Researcher: The binder covers a helical surface on a DUF2019 domain-containing protein from Bacteroidota, where tyrosines and histidines lie among aliphatic and polar side chains. It is a nanobody, numbered sequentially along the chain rather than by an antibody scheme.

Target: MTKRLEISRTEIEEKFLQHSVQHGVLYVNGDYKKANKLHKELHNLYNHAKEQREEELFSEMLDNPDEYVKLWAAIFTLKSKPDIAENILKKLSTNSKVKMTASATLHLWKEGKLELLL

Starting nanobody: QVQLQESGGGLVQAGGSLRLSCTTSGLNFIDFDMSWFRQAPGEEREFVGAILNSGDGTDYADSVKGRFTISRDNAKNTFYLQMNSLKTEDTAVYYCAAGAGTLNPDARWYAYWGQGTQVTVSS

Structure prediction before any mutation:
Amino acid sequence: MTKRLEISRTEIEEKFLQHSVQHGVLYVNGDYKKANKLHKELHNLYNHAKEQREEELFSEMLDNPDEYVKLWAAIFTLKSKPDIAENILKKLSTNSKVKMTASATLHLWKEGKLELLL
Amino acid sequence: QVQLQESGGGLVQAGGSLRLSCTTSGLNFIDFDMSWFRQAPGEEREFVGAILNSGDGTDYADSVKGRFTISRDNAKNTFYLQMNSLKTEDTAVYYCAAGAGTLNPDARWYAYWGQGTQVTVSS
Repeated sequence: MTKRLEISRTEIEEKFLQHSVQHGVLYVNGDYKKANKLHKELHNLYNHAKEQREEELFSEMLDNPDEYVKLWAAIFTLKSKPDIAENILKKLSTNSKVKMTASATLHLWKEGKLELLL
Repeated sequence: QVQLQESGGGLVQAGGSLRLSCTTSGLNFIDFDMSWFRQAPGEEREFVGAILNSGDGTDYADSVKGRFTISRDNAKNTFYLQMNSLKTEDTAVYYCAAGAGTLNPDARWYAYWGQGTQVTVSS
């Protein structure tokens, strides 16, 4: 049980950018334990943004050139703007360094497996 | 319909070996991370190991490192657990599970599960 401190939108954004890229690199390199730690931290940032009503910061990052950032931004936009997020995931699933994860994520979303987790 | 089906369980003497298989249908297997979990009577499900969709990333619980090897054959849509030097403490129902790297690897976050296969290690 962890206390929920208010953090600035700028801090959420900075940590999200750093962690999404770091998660992507660790995941591809097979560093499962470190990647899982960042996965948890990314979801904590998402929950903070939702609690502070700042989750639109993720949709603002959908055009970031880094494909790891695009992936996580799309995931965290799925509930608020599903049509836009699904389109980004579809594009990532066809030609990107995250194509397999994007494809699996889109599948899980379409099957209703992500709704309660986001 | 997504289905995961474990096979290869059974009774084996301590020190022996056993290979479990998990066949999948209804999903594009190469896109998913695959994990093995196990559950002994009266215990919570325990992570055994995982292999990432990249195929190069594996991780194992400390209790099985050096004895168990996870692999996948994407052409056959099949995921394996090779268990060597088995101990009575390895007795459990073994489950395969499928998820994506964007989900938490905690068991509750895996989207699809098989029904399990019993492994019993006798002394």

Modeller: All structures and binding effects here are computed, not measured. Initially, CDR1 reaches target Tyr27 and the stretch from Met100 to Leu108, CDR2 meets target Tyr27, Tyr32, Met100 and Thr101, and CDR3 spans from target Asn36 and His43 across to His107 and Leu117. Each step modifies the parent sequence, meaning the best design so far.

Researcher: Give me a call on Y112F: keep, cut, or indifferent?

Modeller: Cut; predicted binding worsens sharply. In CDR3, Tyr112 hydrogen-bonds to target His107 and rests against His107, Leu108 and Lys113. Phenylalanine lacks only the hydroxyl, yet the variant has no reliable pose, suggesting that this polar group helps anchor the loop.

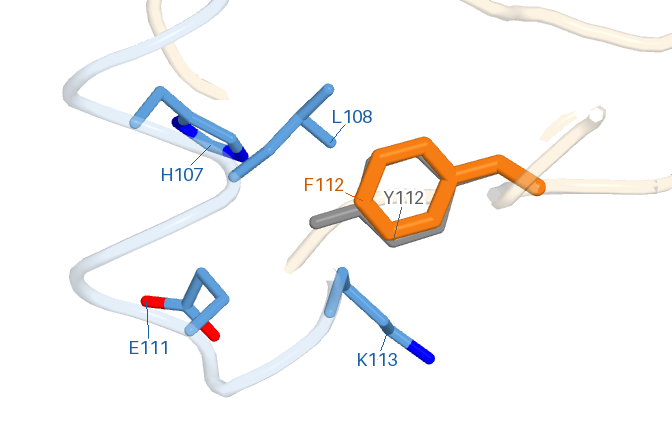
Y112F overlaid on the parent's pose near target His107, Leu108, Glu111 and Lys113, with the old side chain gray, the new one orange and target residues blue. These views use one predicted model apiece and draw its polar contacts as dashes; the text follows the consensus of the predictions, so the two can differ.

Researcher: Suppose D33W+G57L were introduced. What would happen to binding?

Modeller: It would be expected to weaken greatly. Asp33 in CDR1 hydrogen-bonds to target Tyr27, while Gly57 in CDR2 has no lasting contact. The variant cannot be placed confidently. Replacing a small acceptor with a bulky indole may be responsible, though the substitutions are not separated.

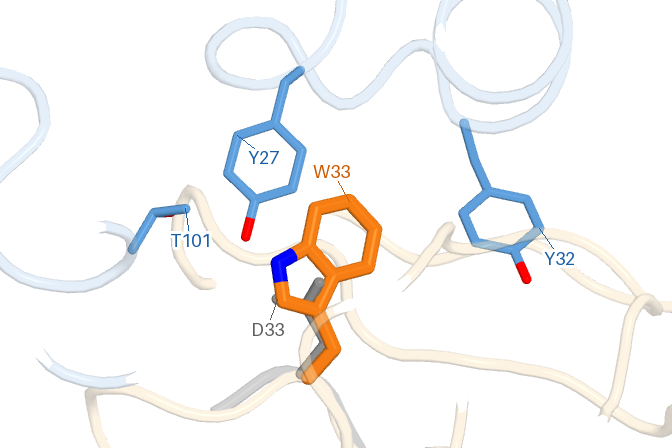
D33W overlaid on the parent's pose, beside target Tyr27, Tyr32 and Thr101.

Researcher: Might the L52R+A100V+L103I variant bind more poorly?

Modeller: No; it is predicted to bind better, and becomes the parent sequence. In CDR2, Arg52 keeps leucine's contacts with target Tyr27 and Tyr32, and also touches Val28 and hydrogen-bonds to its backbone. In CDR3, Val100 extends alanine's contact with target Ala104 to Thr101, Leu108 and Leu117, plausibly filling a largely nonpolar space. Binder position 103, previously without steady contact, now meets target Tyr32 and bonds through its backbone to Asn36. Any of these substitutions could contribute.

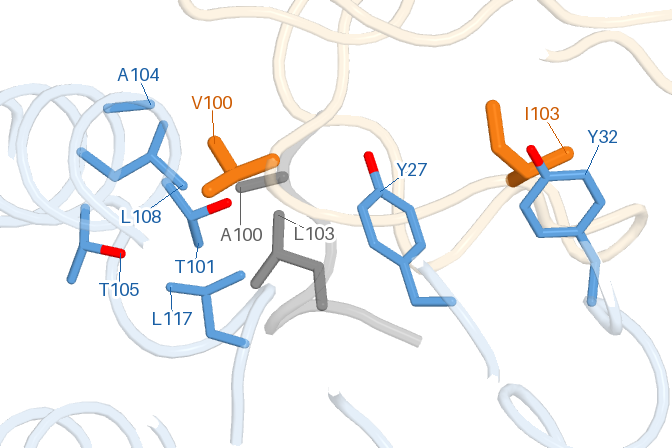
A100V and L103I among target Tyr27, Tyr32, Ala104, Leu108 and Leu117.

Researcher: Does D33E weaken binding?

Modeller: No, it strengthens predicted binding and is carried forward. Like aspartate, binder Glu33 touches and hydrogen-bonds to target Tyr27. Elsewhere, binder Ile103 gains contact with that tyrosine, and binder Asp31 with target Ala104. The extra methylene may preserve the bond while letting the loops settle more comfortably.

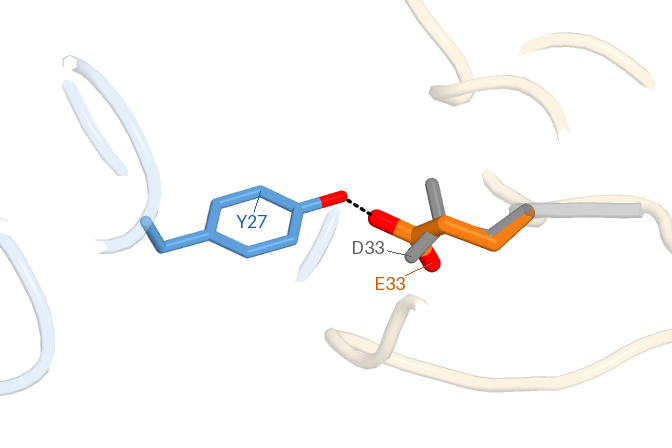
D33E beside target Tyr27.

Researcher: How does F32T+E33Y change affinity?

Modeller: It lowers predicted affinity steeply, leaving no trustworthy pose. In CDR1, threonine removes the ring lying against target Ala104 and His107, and tyrosine replaces the carboxylate bonded to target Tyr27. Either loss could unseat the loop.

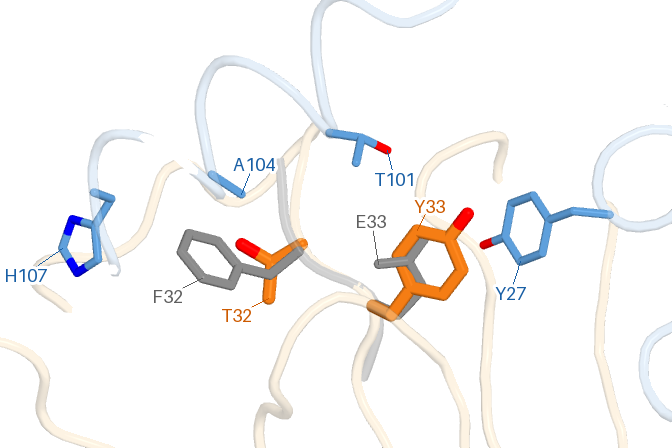
F32T and E33Y overlaid on the parent's pose, near target Tyr27, Ala104 and His107.

Researcher: Characterise the binding outcome of F32L+R52N.

Modeller: Severely impaired binding is predicted, with a shifted pose. Binder Leu32 does not maintain phenylalanine's contacts. Binder Asn52 touches target Tyr32 and makes a backbone hydrogen bond to it, but loses Tyr27 and Val28, perhaps for lack of reach. CDR3 gains contacts around target Thr101, while binder Asp31 loses its bond to target Ser103.

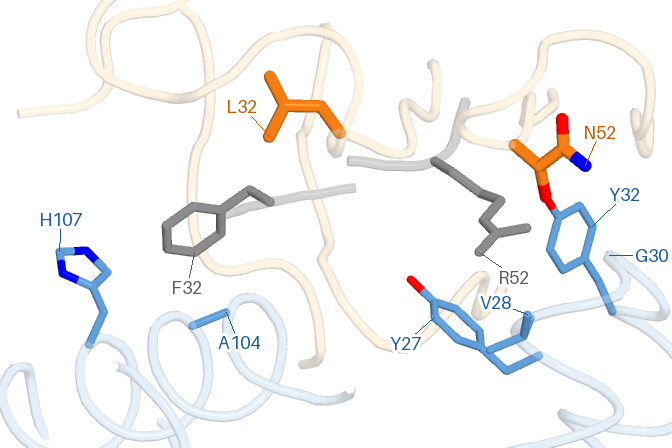
F32L and R52N with target Tyr27, Val28, Tyr32, Ala104 and His107.

Researcher: Your call on L27S: keep, cut, or indifferent?

Modeller: Cut; modelled binding worsens. Either residue at this CDR1 position only grazes target His107, so direct contacts explain little. The effect may be indirect: binder Val2 comes against that histidine, and binder Tyr112 switches its hydrogen bond from target His107 to Glu111.

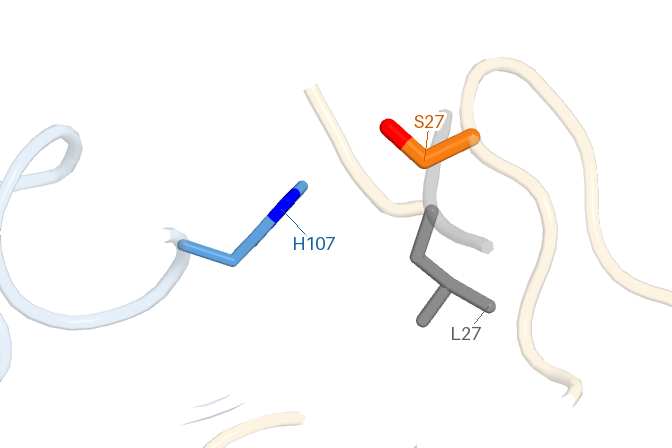
L27S beside target His107.

Researcher: Suppose the next step introduces N53L+Y112S. What happens?

Modeller: Binding is expected to weaken drastically, and no dependable pose emerges. In CDR2, leucine replaces a polar residue touching target Met100. Binder Ser112 retains a hydroxyl, but is probably too short to reach target His107 or cover Leu108 and Lys113 as tyrosine does. Their separate costs are unknown.

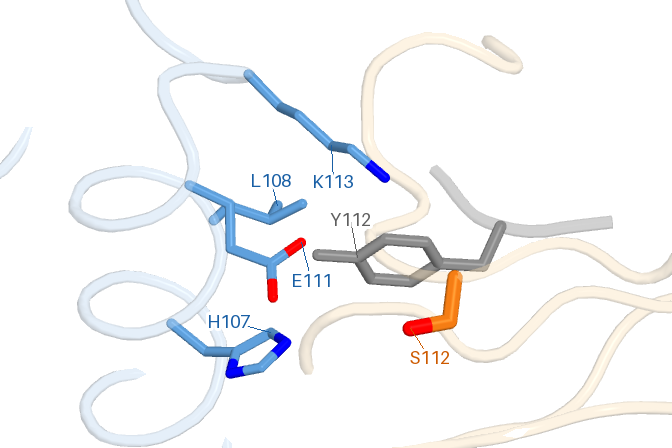
Y112S with target His107, Leu108, Glu111 and Lys113.

Researcher: Might I30N+R52L be expected to bind more poorly?

Modeller: Yes, much poorer binding is expected. Position 30 in CDR1 only brushes target Met100 either way. Binder Leu52 keeps target Tyr27 but loses Val28 and Tyr32, and its side chain cannot donate arginine's hydrogen bond. That seems the likelier cause, although it is not isolated and new bonds form elsewhere.

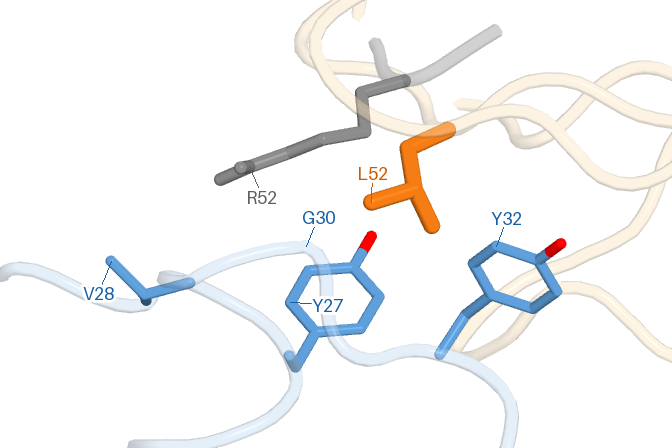
R52L with target Tyr27, Val28 and Tyr32.

Researcher: Does F32G+T102N+Y112T weaken binding?

Modeller: Yes, heavily in the prediction, with no convincing placement. Thr102 in CDR3 only skims target Tyr27 and Asn36, whereas binder Phe32 and Tyr112 both lie against target His107. Stripping away their rings plausibly leaves little to hold that helix.

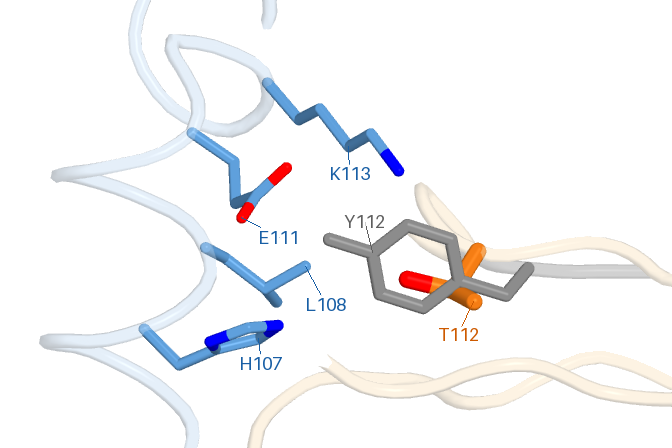
Y112T with target His107, Leu108, Glu111 and Lys113.

Researcher: How does V100I+Y110L change affinity?

Modeller: Computed affinity falls markedly. Binder Ile100 keeps target Ala104 and Leu108 but trades Leu117 for Thr105. Also in CDR3, Leu110 loses tyrosine's faint touch on target Leu116, and neighbouring Trp109 loses that leucine too. Reduced coverage of these target leucines may matter, whichever substitution is responsible.

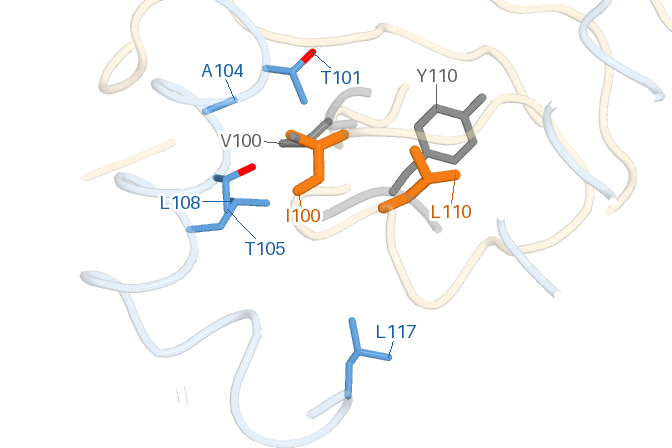
V100I and Y110L with target Ala104, Thr105, Leu108 and Leu117.

Researcher: Characterise the outcome of D31I+R52K+G101R.

Modeller: Impaired binding is predicted. In CDR1, Ile31 stays against the target but forfeits the hydrogen bond to its Ser103. Binder Lys52 bonds to the backbone of target Tyr27 and Val28. In CDR3, Arg101 replaces a scarcely engaged glycine, reaching target Trp72, Ile75 and Thr101 and bonding to His39 and the Leu117 backbone. Meanwhile, binder Val100 and Trp109 lose target Leu117 and Leu116, respectively. Those losses, or the cost of confining a charged side chain, may outweigh the new contacts.

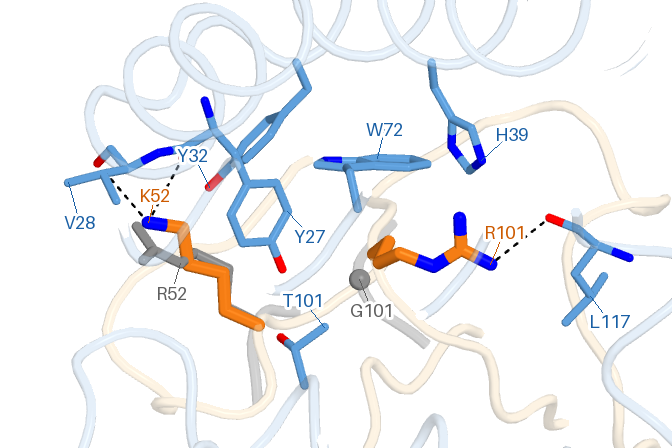
G101R and R52K with target Tyr27, Val28, His39, Trp72 and Leu117.

Researcher: Keep, cut, or indifferent on L27S+G57T+A111P?

Modeller: Cut; predicted binding is far worse, and the pose is uncertain. The replaced residues are all peripheral: binder Leu27 near target His107, binder Gly57 near target Tyr32, and binder Ala111 near target Leu108, Lys113 and Leu116. L27S is unfavorable alone, and proline might additionally distort CDR3 beside its Tyr112.

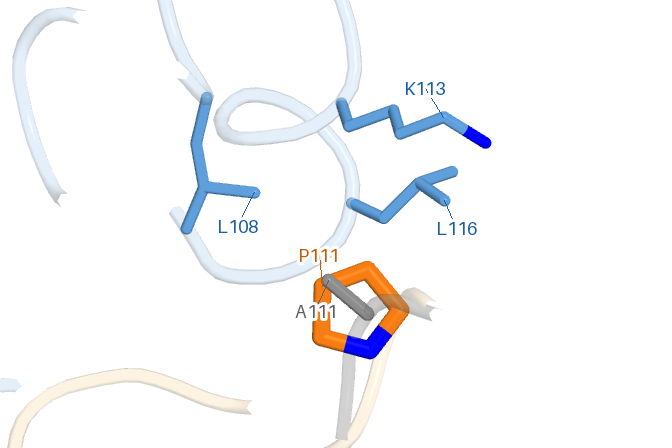
A111P with target Leu108, Lys113 and Leu116.

Researcher: Suppose E33M were introduced. What would binding do?

Modeller: It is predicted to weaken greatly. Methionine is similar in length to glutamate but lacks the carboxylate, and makes no lasting target contact here. Binder Arg52 and Ile103 also lose target Tyr27, suggesting that the acid's hydrogen bond organises the packing around that ring.

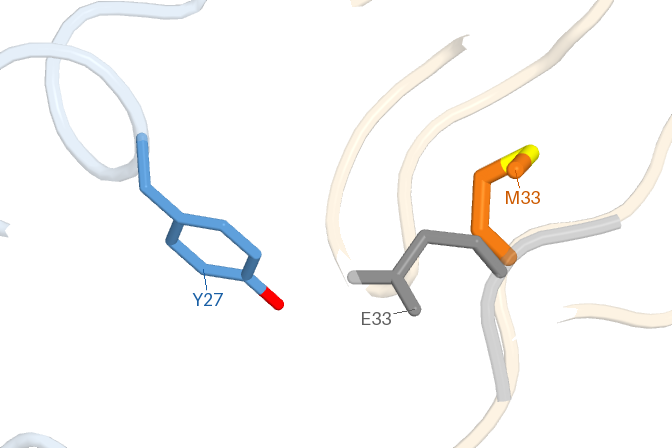
E33M beside target Tyr27.

Researcher: Might the S54G+I103L variant bind more poorly?

Modeller: No; better binding is predicted, and it becomes the parent sequence. In CDR2, Gly54 only grazes target Met100, as serine does. The restored binder Leu103 keeps isoleucine's contacts with target Tyr27, Tyr32 and Asn36. The gains lie elsewhere: binder Asn53 and Thr102 hydrogen-bond to target Thr101 and Asn36, respectively, and binder Trp109 meets target His43. Either substitution may ease its loop into a better fit.

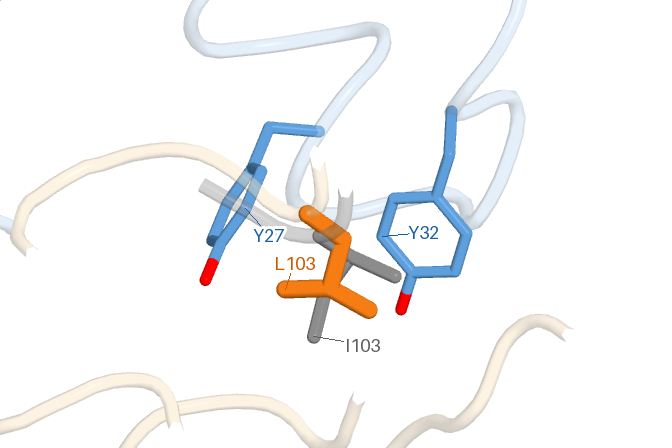
I103L with target Tyr27 and Tyr32.

Researcher: Does D59Y+L103W weaken binding?

Modeller: Yes, by a large predicted margin. In CDR2, Tyr59 touches target Tyr32 as aspartate does. Binder Trp103 still meets target Tyr27 and Tyr32, but its backbone bond to Asn36 disappears. Binder Thr102 also loses its bond to that asparagine, and binder Arg52 loses target Tyr32. Despite some new CDR3 contacts, the larger rings may crowd this region.

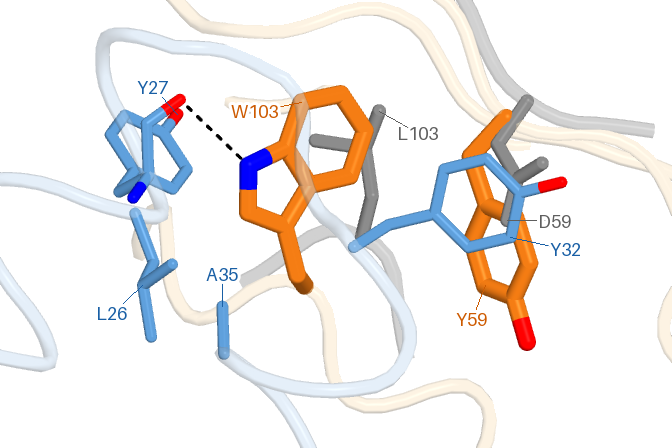
L103W and D59Y with target Leu26, Tyr27, Tyr32 and Ala35.

Researcher: Which design comes out best overall?

Modeller: The one carrying D33E+L52R+S54G+A100V, with position 103 back to leucine. Its predicted binding is far better than the starting nanobody's, and its interface is confidently modelled.

Final nanobody: QVQLQESGGGLVQAGGSLRLSCTTSGLNFIDFEMSWFRQAPGEEREFVGAIRNGGDGTDYADSVKGRFTISRDNAKNTFYLQMNSLKTEDTAVYYCAAGVGTLNPDARWYAYWGQGTQVTVSS

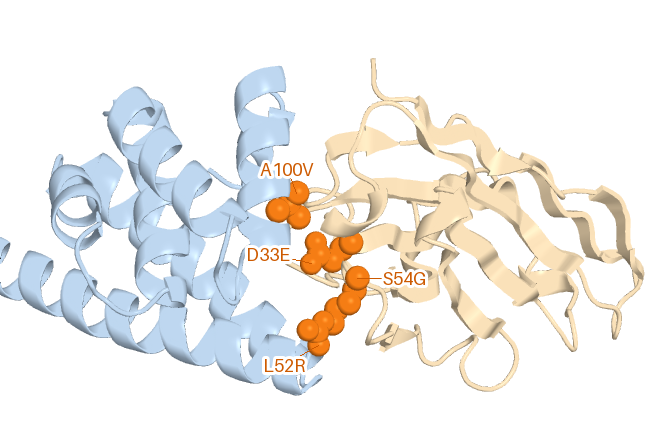
The final complex, with the target pale blue, the binder pale orange and side chains that differ from the start as orange spheres.

Researcher: What does this target want from a binder?

Modeller: The predictions favor hydrogen bonds supported by close packing. Around target Tyr27, Val28 and Tyr32, that means glutamate at binder position 33 as an acceptor, arginine at 52 to reach the target backbone, and a moderately sized aliphatic residue at 103. Along target Ser103 to Leu108, the favored binder offers Asp31 for hydrogen bonding, Phe32 and compact Val100 for packing, and Tyr112 with both ring and hydroxyl. Binder Trp109 covers target His39, His43 and Leu117.

Single substitutions argue most clearly against removing the binder's Tyr112 hydroxyl or Glu33 carboxylate, or replacing its Leu27 with serine. Combined substitutions caution, less specifically, against shrinking binder positions 32 and 52, enlarging 100, 101 or 103, or placing proline at 111.